Side-chain swaps in a nanobody against a sugar transporter ATPase subunit

A lone histidine sits on a strand among valines, leucines, alanines and scattered polar residues. This is the binding site on the target, the ATPase subunit of an ABC-type sugar transport system from Rhizobium mongolense.

The target sequence, possibly a single domain of the protein: MNLFEGRVGEGQFHLDQGVMLPLPPCETPADVHTYGVRPEHLTISETGIPATVLVVEPTGAETHVVMLIGSQTAAMVLHDRVTLRLGEAIKVVPDLSKTHLFSSKGMRLN

The starting binder, a nanobody: QVKLQESGGGLVQPGESLTLSCAVSVRDFLRYLVGWYRQAPGKQREMVASIFELGLTQYLDSVKGRFTVSRDNTKNTVKLQMNSLKPEDTAIYYCNAQDVSIYVRTRYWGQGTQVTVSS

Here is the predicted structure of the unmutated complex.
């Protein structure tokens, strides 16, 4: 699972480098410190979270991508064949129904 | 086990330069995103610069044009050239390495090196 450290503000989860992650459409607790999303719950979109491609590994029917989001690395698993290059700028979107929020003490909040 | 060893910190005057160096003790150095972070007293730690492979770099906006990150993949080292230093650059500077393997995404931190810019 990808784990991002940050803080909630203005209805979004703020990372460094000005990057924001969308929050699920529920009441957000005040003590959110970590945002989690599994690699298989991320997809490429024309709009969304800015990411920079670092590694692309095709594995038969899947494509495994490691990317830079803000200053942090994250993994994504795509079920389609996609041609991506090192350093390519892409946009990704999480499945908000599959996102996980954690407190500063590591307690799951949703 | 990954070890990071910073060097090159010190006390300098405004406008002077320093070079920080980070030795990264790993077998597969090319698989690491290596970055410099800094933390001033009472502030949150912030990314200053990072580098993946030979040319994929990021910079904090306030240091862009003054700082240059580079890596030597034969010596497993990453350097931060800091030019035109200002008092606001005073901080402990930490080396960070992130494994970009799809199976392992562990972050490693050095002990830090103090940079002080005073008048």
């Amino acid at each position: 699972m990808n784990l991002f450290e940050g803080r909630v503000g203005e209805g979004q989860f703020h990372l460094d480098q000005g990057v924001m992650l969308p929050l699920p459409p529920c009441e957000t607790p005040a003590d959110v410190h970590t945002y989690g999303v599994r690699p298989e719950h991320l997809t490429i979109s024309e709009t969304g979270i800015p990411a920079t491609v670092l590694v692309v590994e095709p594995t038969g029917a899947e494509t495994h991508v490691v990317m830079l989001i803000g200053s942090q690395t994250a993994a994504m698993v795509l079920h389609d064949r996609v041609t991506l290059r090192l350093g390519e700028a892409i946009k990704v979107v999480p499945d908000l129904s599959k996102t996980h929020l954690f407190s500063s003490k590591g307690m799951r909040l949703n | 086990q990954v070890k990071l060893q910073e060097s090159g910190g010190g006390l300098v005057q405004p406008g002077e330069s320093l070079t920080l160096s980070c030795a990264v003790s790993v077998r597969d150095f090319l698989r690491y995103l290596v970055g410099w972070y800094r933390q001033a007293p009472g502030k949150q730690r912030e990314m200053v610069a990072s580098i993946f492979e030979l040319g994929l770099t990021q910079y904090l906006d306030s240091v862009k044009g003054r700082f240059t990150v580079s890596r030597d993949n034969t010596k497993n080292t990453v350097k931060l050239q800091m030019n035109s230093l200002k008092p606001e650059d005073t901080a402990i500077y930490y080396c960070n390495a992130q494994d970009v393997s799809i199976y392992v995404r562990t972050r490693y931190w050095g002990q830090g090196t103090q940079v002080t810019v005073s008048s």

All structures and effects on binding here come from computation rather than measurement, so they may be mistaken. Numbering runs sequentially along each chain and follows no antibody scheme.

In the starting model, the binder's framework Y37 and CDR3 Q98 hydrogen-bond to the target's S71–T73 stretch. Its CDR2 residue F52 rests on target L54, V55 and L86, and its CDR3 residue I102 meets target H64 and V66. Each mutant is made from, and compared with, the best design so far, called the incumbent.

What do R31S, F52P and V100G do together? They are predicted to destabilize the complex severely, and the starting design stays. Binder R31 only grazes target E57, and V100 lightly brushes the site, whereas F52 covers a hydrophobic patch. Proline removes that aromatic ring and constrains the backbone, making it a plausible culprit, but the mutant cannot be placed reliably and the swaps are not separated.

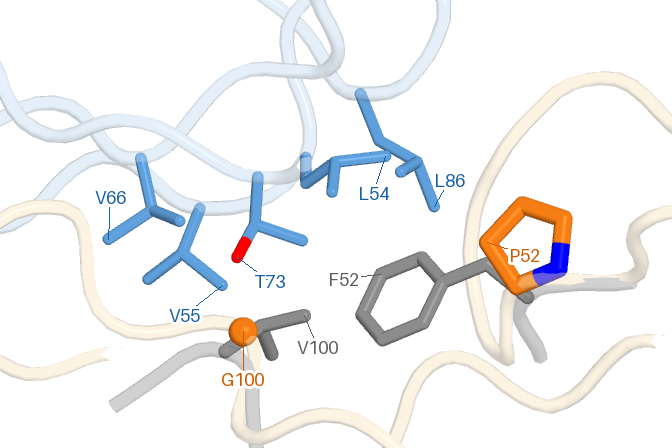
F52P and V100G are overlaid on the earlier pose near target L54, V55, V66, T73 and L86, with old side chains gray, new ones orange and target residues blue. The close-ups each come from a single predicted structure, whose polar contacts are dashed; some don't hold up in repeat predictions, and the text doesn't count them.

How does a mutant with L56S, S101G and I102L fare? It is expected to have much lower affinity and is dropped. In the incumbent, binder L56 lies against target T52 and G87, while S101 skims target V66 beside the I102 contact. No dependable binding mode emerges for the mutant. Lost hydrophobic surface, a looser loop and altered branching could each contribute.

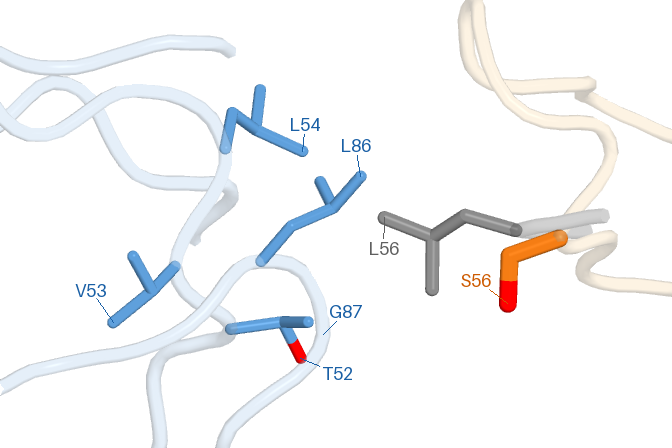
L56S is overlaid on the earlier pose beside target T52, L54 and G87.

What about L54T in the binder's CDR2? This swap is predicted to boost binding, and the mutant becomes the incumbent. Neither leucine nor threonine keeps a lasting contact with the target. Elsewhere, binder L33 gains packing against target L68 and binder V100 against target V66, while binder F52 and E53 leave target L86. A small polar residue may suit this loop position better, though no direct contact explains the gain.

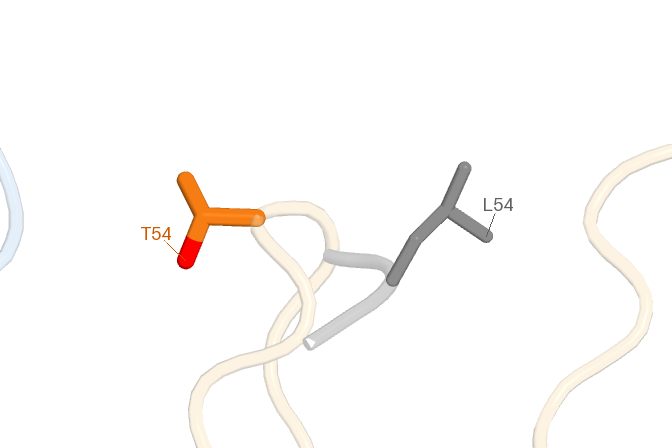
L54T is shown with the old binder laid onto the new pose and no target residue close enough to draw.

What follows from combining Y59F, Q98A and I102L? The set is computed to be highly unfavorable and is not kept. Binder Q98 hydrogen-bonds to the backbone of target S71 and T73, which an alanine side chain cannot do. Binder Y59 only brushes target Q17, and I102 sits against target H64 and A75. Losing the glutamine is a reasonable suspect, but the mutant has no trustworthy pose, and the other swaps may share the blame.

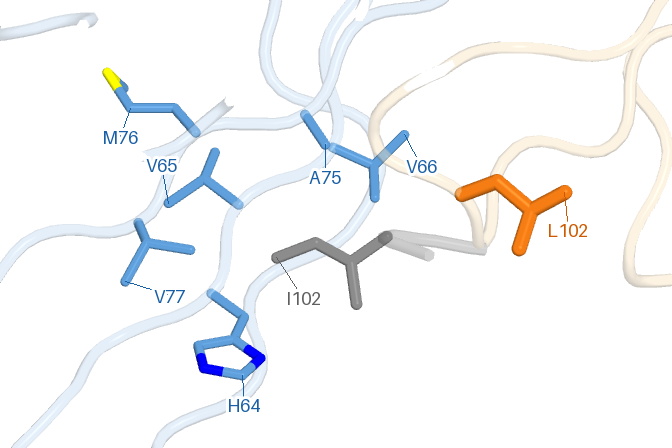
I102L is overlaid on the earlier pose among target H64, V66, A75 and V77.

What happens with I102Y alone? Tyrosine is expected to enhance affinity, and it joins L54T in the incumbent. It retains isoleucine's contacts with target H64 and A75 and extends to P39 and V77. A broad, flat ring probably covers this patch of histidine and nonpolar residues more fully than a short branched chain.

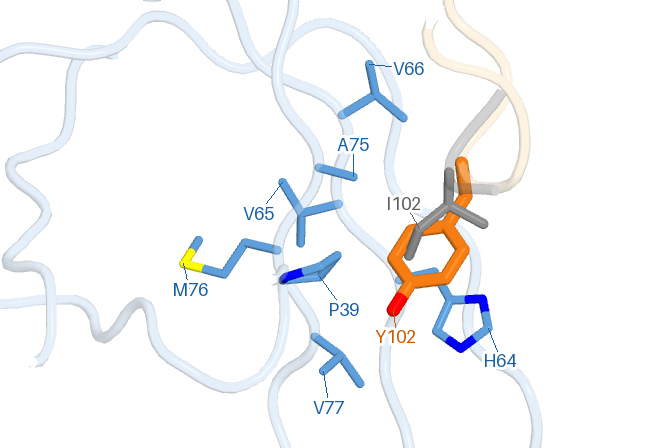
I102Y is shown with target P39, H64, A75 and V77.

How does the complex respond to R107T? The prediction is strong destabilization, so arginine stays. Binder R107 hydrogen-bonds to the backbone of target L3 and to target Q72, also lying along that glutamine. Threonine holds no consistent contact, presumably because it is too short. A new hydrogen bond from binder R105 to target N2 does not make up the difference.

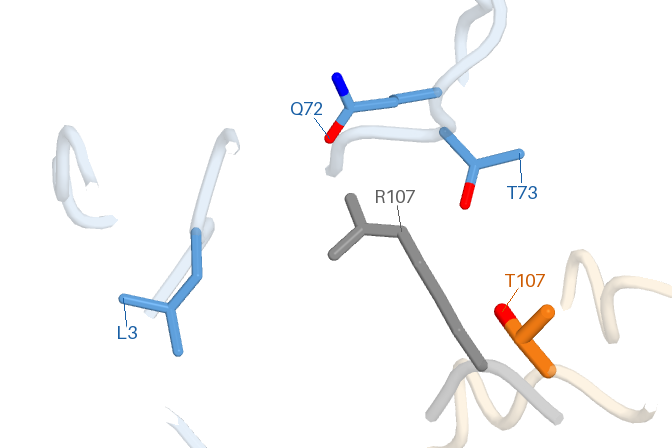
R107T is shown beside target L3, Q72 and T73.

What is the effect of D99Y? Predicted binding is about the same, and the incumbent stands. Binder D99 just grazes target T73, and tyrosine finds no steady partner. Some contacts elsewhere lapse, including the bond from binder R107 to the target L3 backbone, which suggests that this bond alone does not explain the arginine's value.

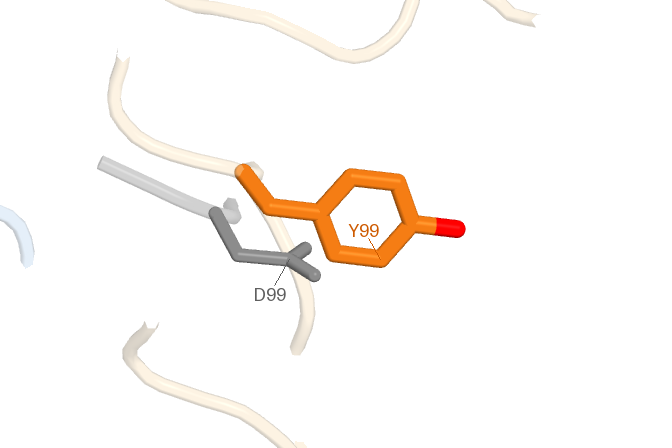
D99Y is shown with no target residue near enough to draw.

Does V100A change anything? It is computed to be roughly neutral and is not adopted here. Valine makes only glancing contact with target L54, V55, V66 and T73, and alanine still skims all but T73. The extra methyl groups of valine seem to add little.

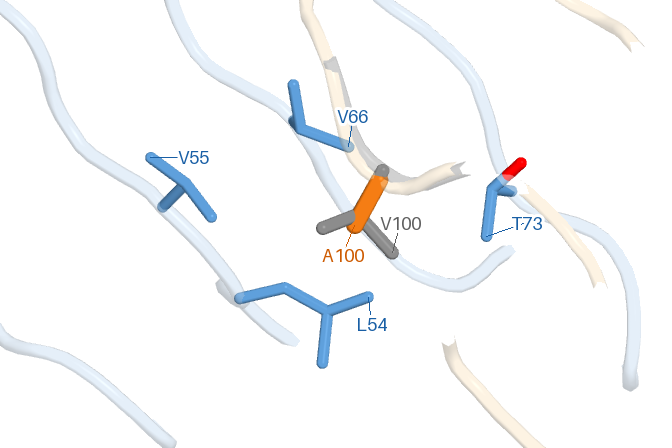
V100A is shown facing target L54, V55, V66 and T73.

What comes of Y102T? This swap is predicted to diminish binding sharply, and tyrosine remains. The ring's packing against target P39, H64, A75 and V77 gives way to a faint touch on V66. Threonine also carries a hydroxyl, so that group alone evidently cannot stand in for the ring's size and reach.

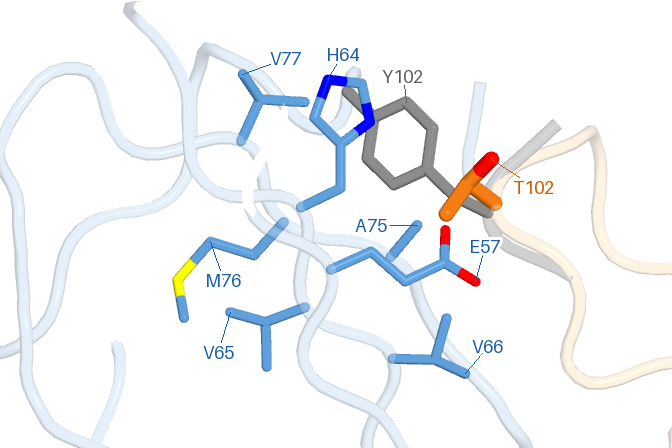
Y102T is shown near target H64, V66, A75 and V77.

And if E53S, L56I and V100A arrive together? They are predicted to stabilize the complex, and all three enter the incumbent. At binder position 56, isoleucine trades leucine's contact with target T52 for target L54 and G87. Binder position 53 has no lasting contact either way, and position 100 remains marginal, while the backbone of binder D99 gains a hydrogen bond to target T73. Better hydrophobic matching by isoleucine is plausible, especially as V100A alone is neutral, but no mutant isolates it.

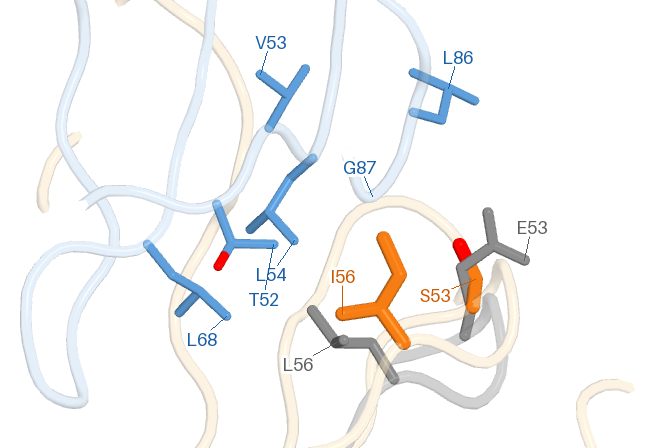
L56I and E53S are shown with target T52, L54, L86 and G87.

Where do D99G, S101T and R105L lead? Together they are expected to reduce affinity greatly, and none is kept. Leucine settles on target T73 where arginine loosely skirts a wider area, but binder positions 99 and 101 lose touch with the target, ending the backbone bond from position 99 to T73. Packing of binder M47 on target Q17 and binder R107 on target Q72 also disappears. Such scattered losses suggest a shifted interface without identifying the swap responsible.

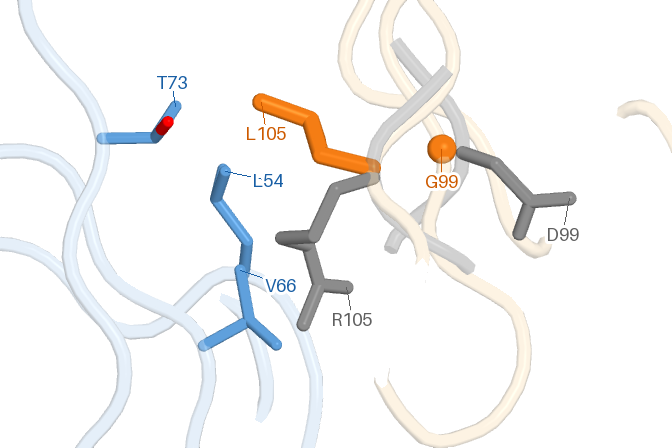
R105L and D99G are shown near target L54, V66 and T73, with the old binder laid onto the new pose.

What does D99G do by itself? Expected affinity hardly moves, and the incumbent keeps aspartate. Glycine preserves the hydrogen bond to target T73, since the binder's backbone makes it. Binder R105 gains contacts with target N2, T73 and A74, while binder Y37 loses its bond to the target S71 backbone. The preceding mutant's penalty therefore probably involves its other swaps or their combination.

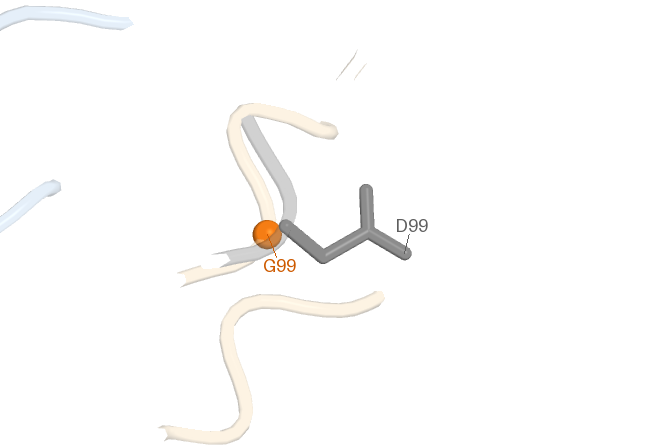
D99G is shown with no target residue within drawing range.

How does D99E compare with the incumbent? The longer acid is computed to be neither favorable nor unfavorable, and it is passed over. The backbone bond to target T73 persists, binder R105 and Y37 change contacts as they do with glycine, and binder Y103 leaves target H64. The side chain at position 99 appears to matter little.

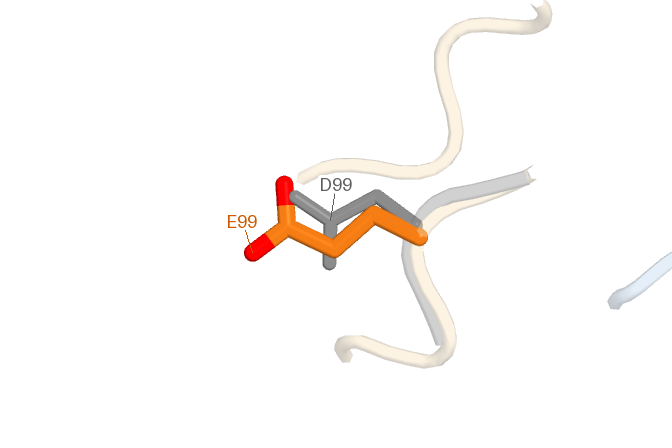
D99E is shown without target residues, as none lies close enough.

What results from R105I? It is predicted to diminish binding, so R105 stays. Arginine lightly brushes target M1, N2, V66 and T73 through A75, whereas isoleucine packs directly against T73 and A74. Closer packing does not explain a worse outcome. Perhaps a flexible, charged chain suits this partly polar spot better than a stiff hydrophobic one.

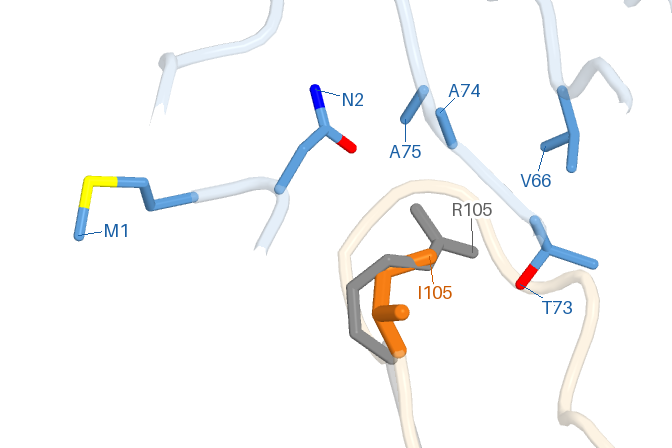
R105I is shown with target M1, N2, V66, T73, A74 and A75.

What difference does Y102F make? The complex is predicted to be about as stable as before, and tyrosine is retained. Phenylalanine covers the same target residues, P39, H64, A75 and V77, although binder Y103 loses its contact with H64. This points to the aromatic ring as the useful part, with the hydroxyl dispensable.

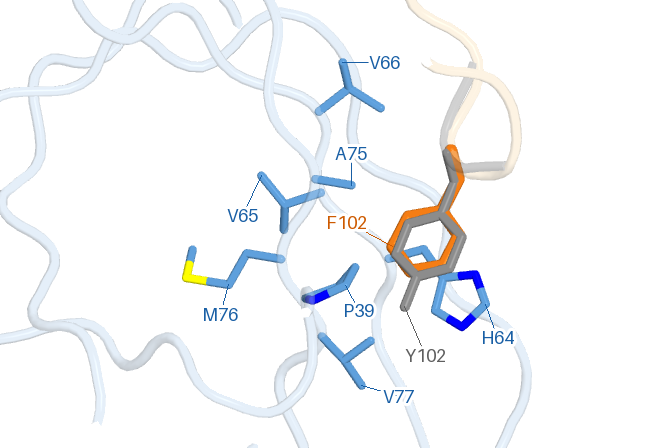
Y102F is shown among target P39, H64, A75 and V77.

How does S101M turn out? Methionine is computed to be unfavorable and is rejected. Like serine, it only grazes target V66, and binder Y103 comes away from target H64. The longer chain gains no packing and may disturb the loop.

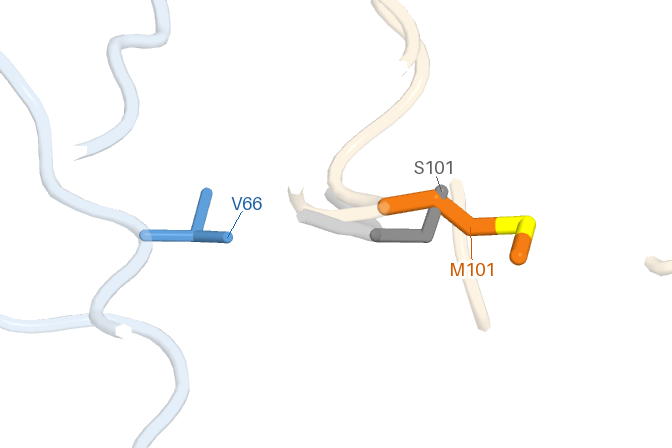
S101M is shown next to target V66.

And S101F, at the same position? This swap is expected to reduce affinity steeply, leaving serine in place. Phenylalanine reaches target V55, and binder I56 picks up target L86. However, binder Y37 loses its bond to the target S71 backbone, binder D99 its bond to target T73, and binder Q58 its packing on target L68. The bulky ring seems to win its contact by displacing the binder from others.

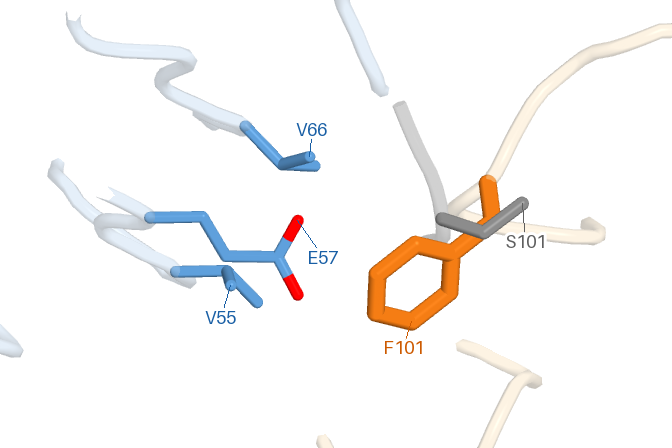
S101F is shown with target V55, E57 and V66.

What do F52R, Y59V and Y103F yield as a set? They are predicted to destabilize the complex greatly, and the incumbent holds. Before the swaps, binder F52 lies on target L54 and V55, binder Y59 brushes target Q17, and binder Y103 meets target H64. Placing arginine's charge against leucine and valine is probably costly, but with simultaneous swaps and no credible pose, the cause remains open.

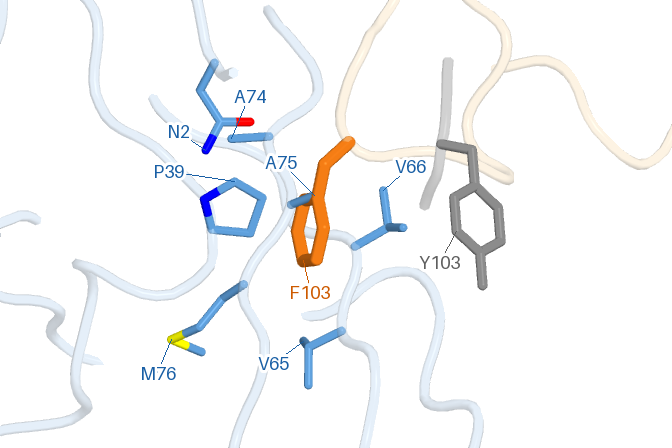
Y103F is overlaid on the earlier pose near target N2, P39, V66 and A75.

The best design overall carries E53S, L54T, L56I, V100A and I102Y. It is predicted to bind far better than the start, with a confidently modelled interface.

Its sequence: QVKLQESGGGLVQPGESLTLSCAVSVRDFLRYLVGWYRQAPGKQREMVASIFSTGITQYLDSVKGRFTVSRDNTKNTVKLQMNSLKPEDTAIYYCNAQDASYYVRTRYWGQGTQVTVSS

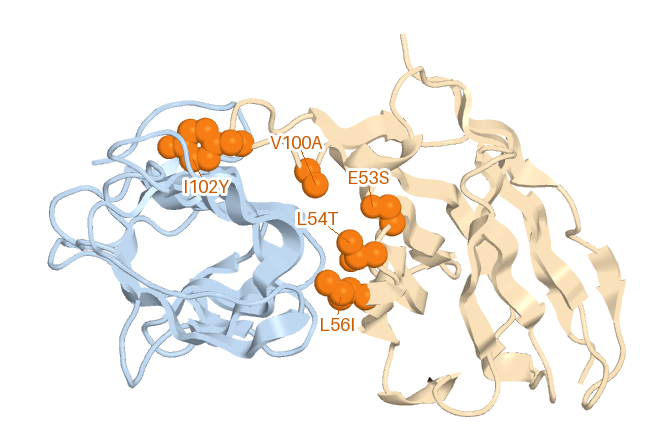
The final complex shows the target in pale blue and the binder in pale orange, with side chains that differ from the start as orange spheres.

The predictions favor a binder that combines hydrogen bonds along target G70–T73 with hydrophobic cover nearby. Binder Y37, Q58, Q98 and R107 supply those bonds, along with the backbone of position 99, while binder L33 and M47 pack against the same stretch. Among these, a single swap most directly supports the long arginine at 107. Binder position 102 wants an aromatic ring, tyrosine or phenylalanine, over target P39, H64, A75 and V77. Hydrophobic F52 and I56 on the binder suit the patch around target L54, though that evidence comes from combined swaps, and threonine is preferred to leucine at binder position 54.

Binder position 99 tolerates varied side chains, and position 100 accepts valine or alanine. The predictions disfavor threonine at 102 or 107, bulk at 101 and isoleucine in place of R105. Less certainly, they also argue against giving up the binder's F52 or Q98.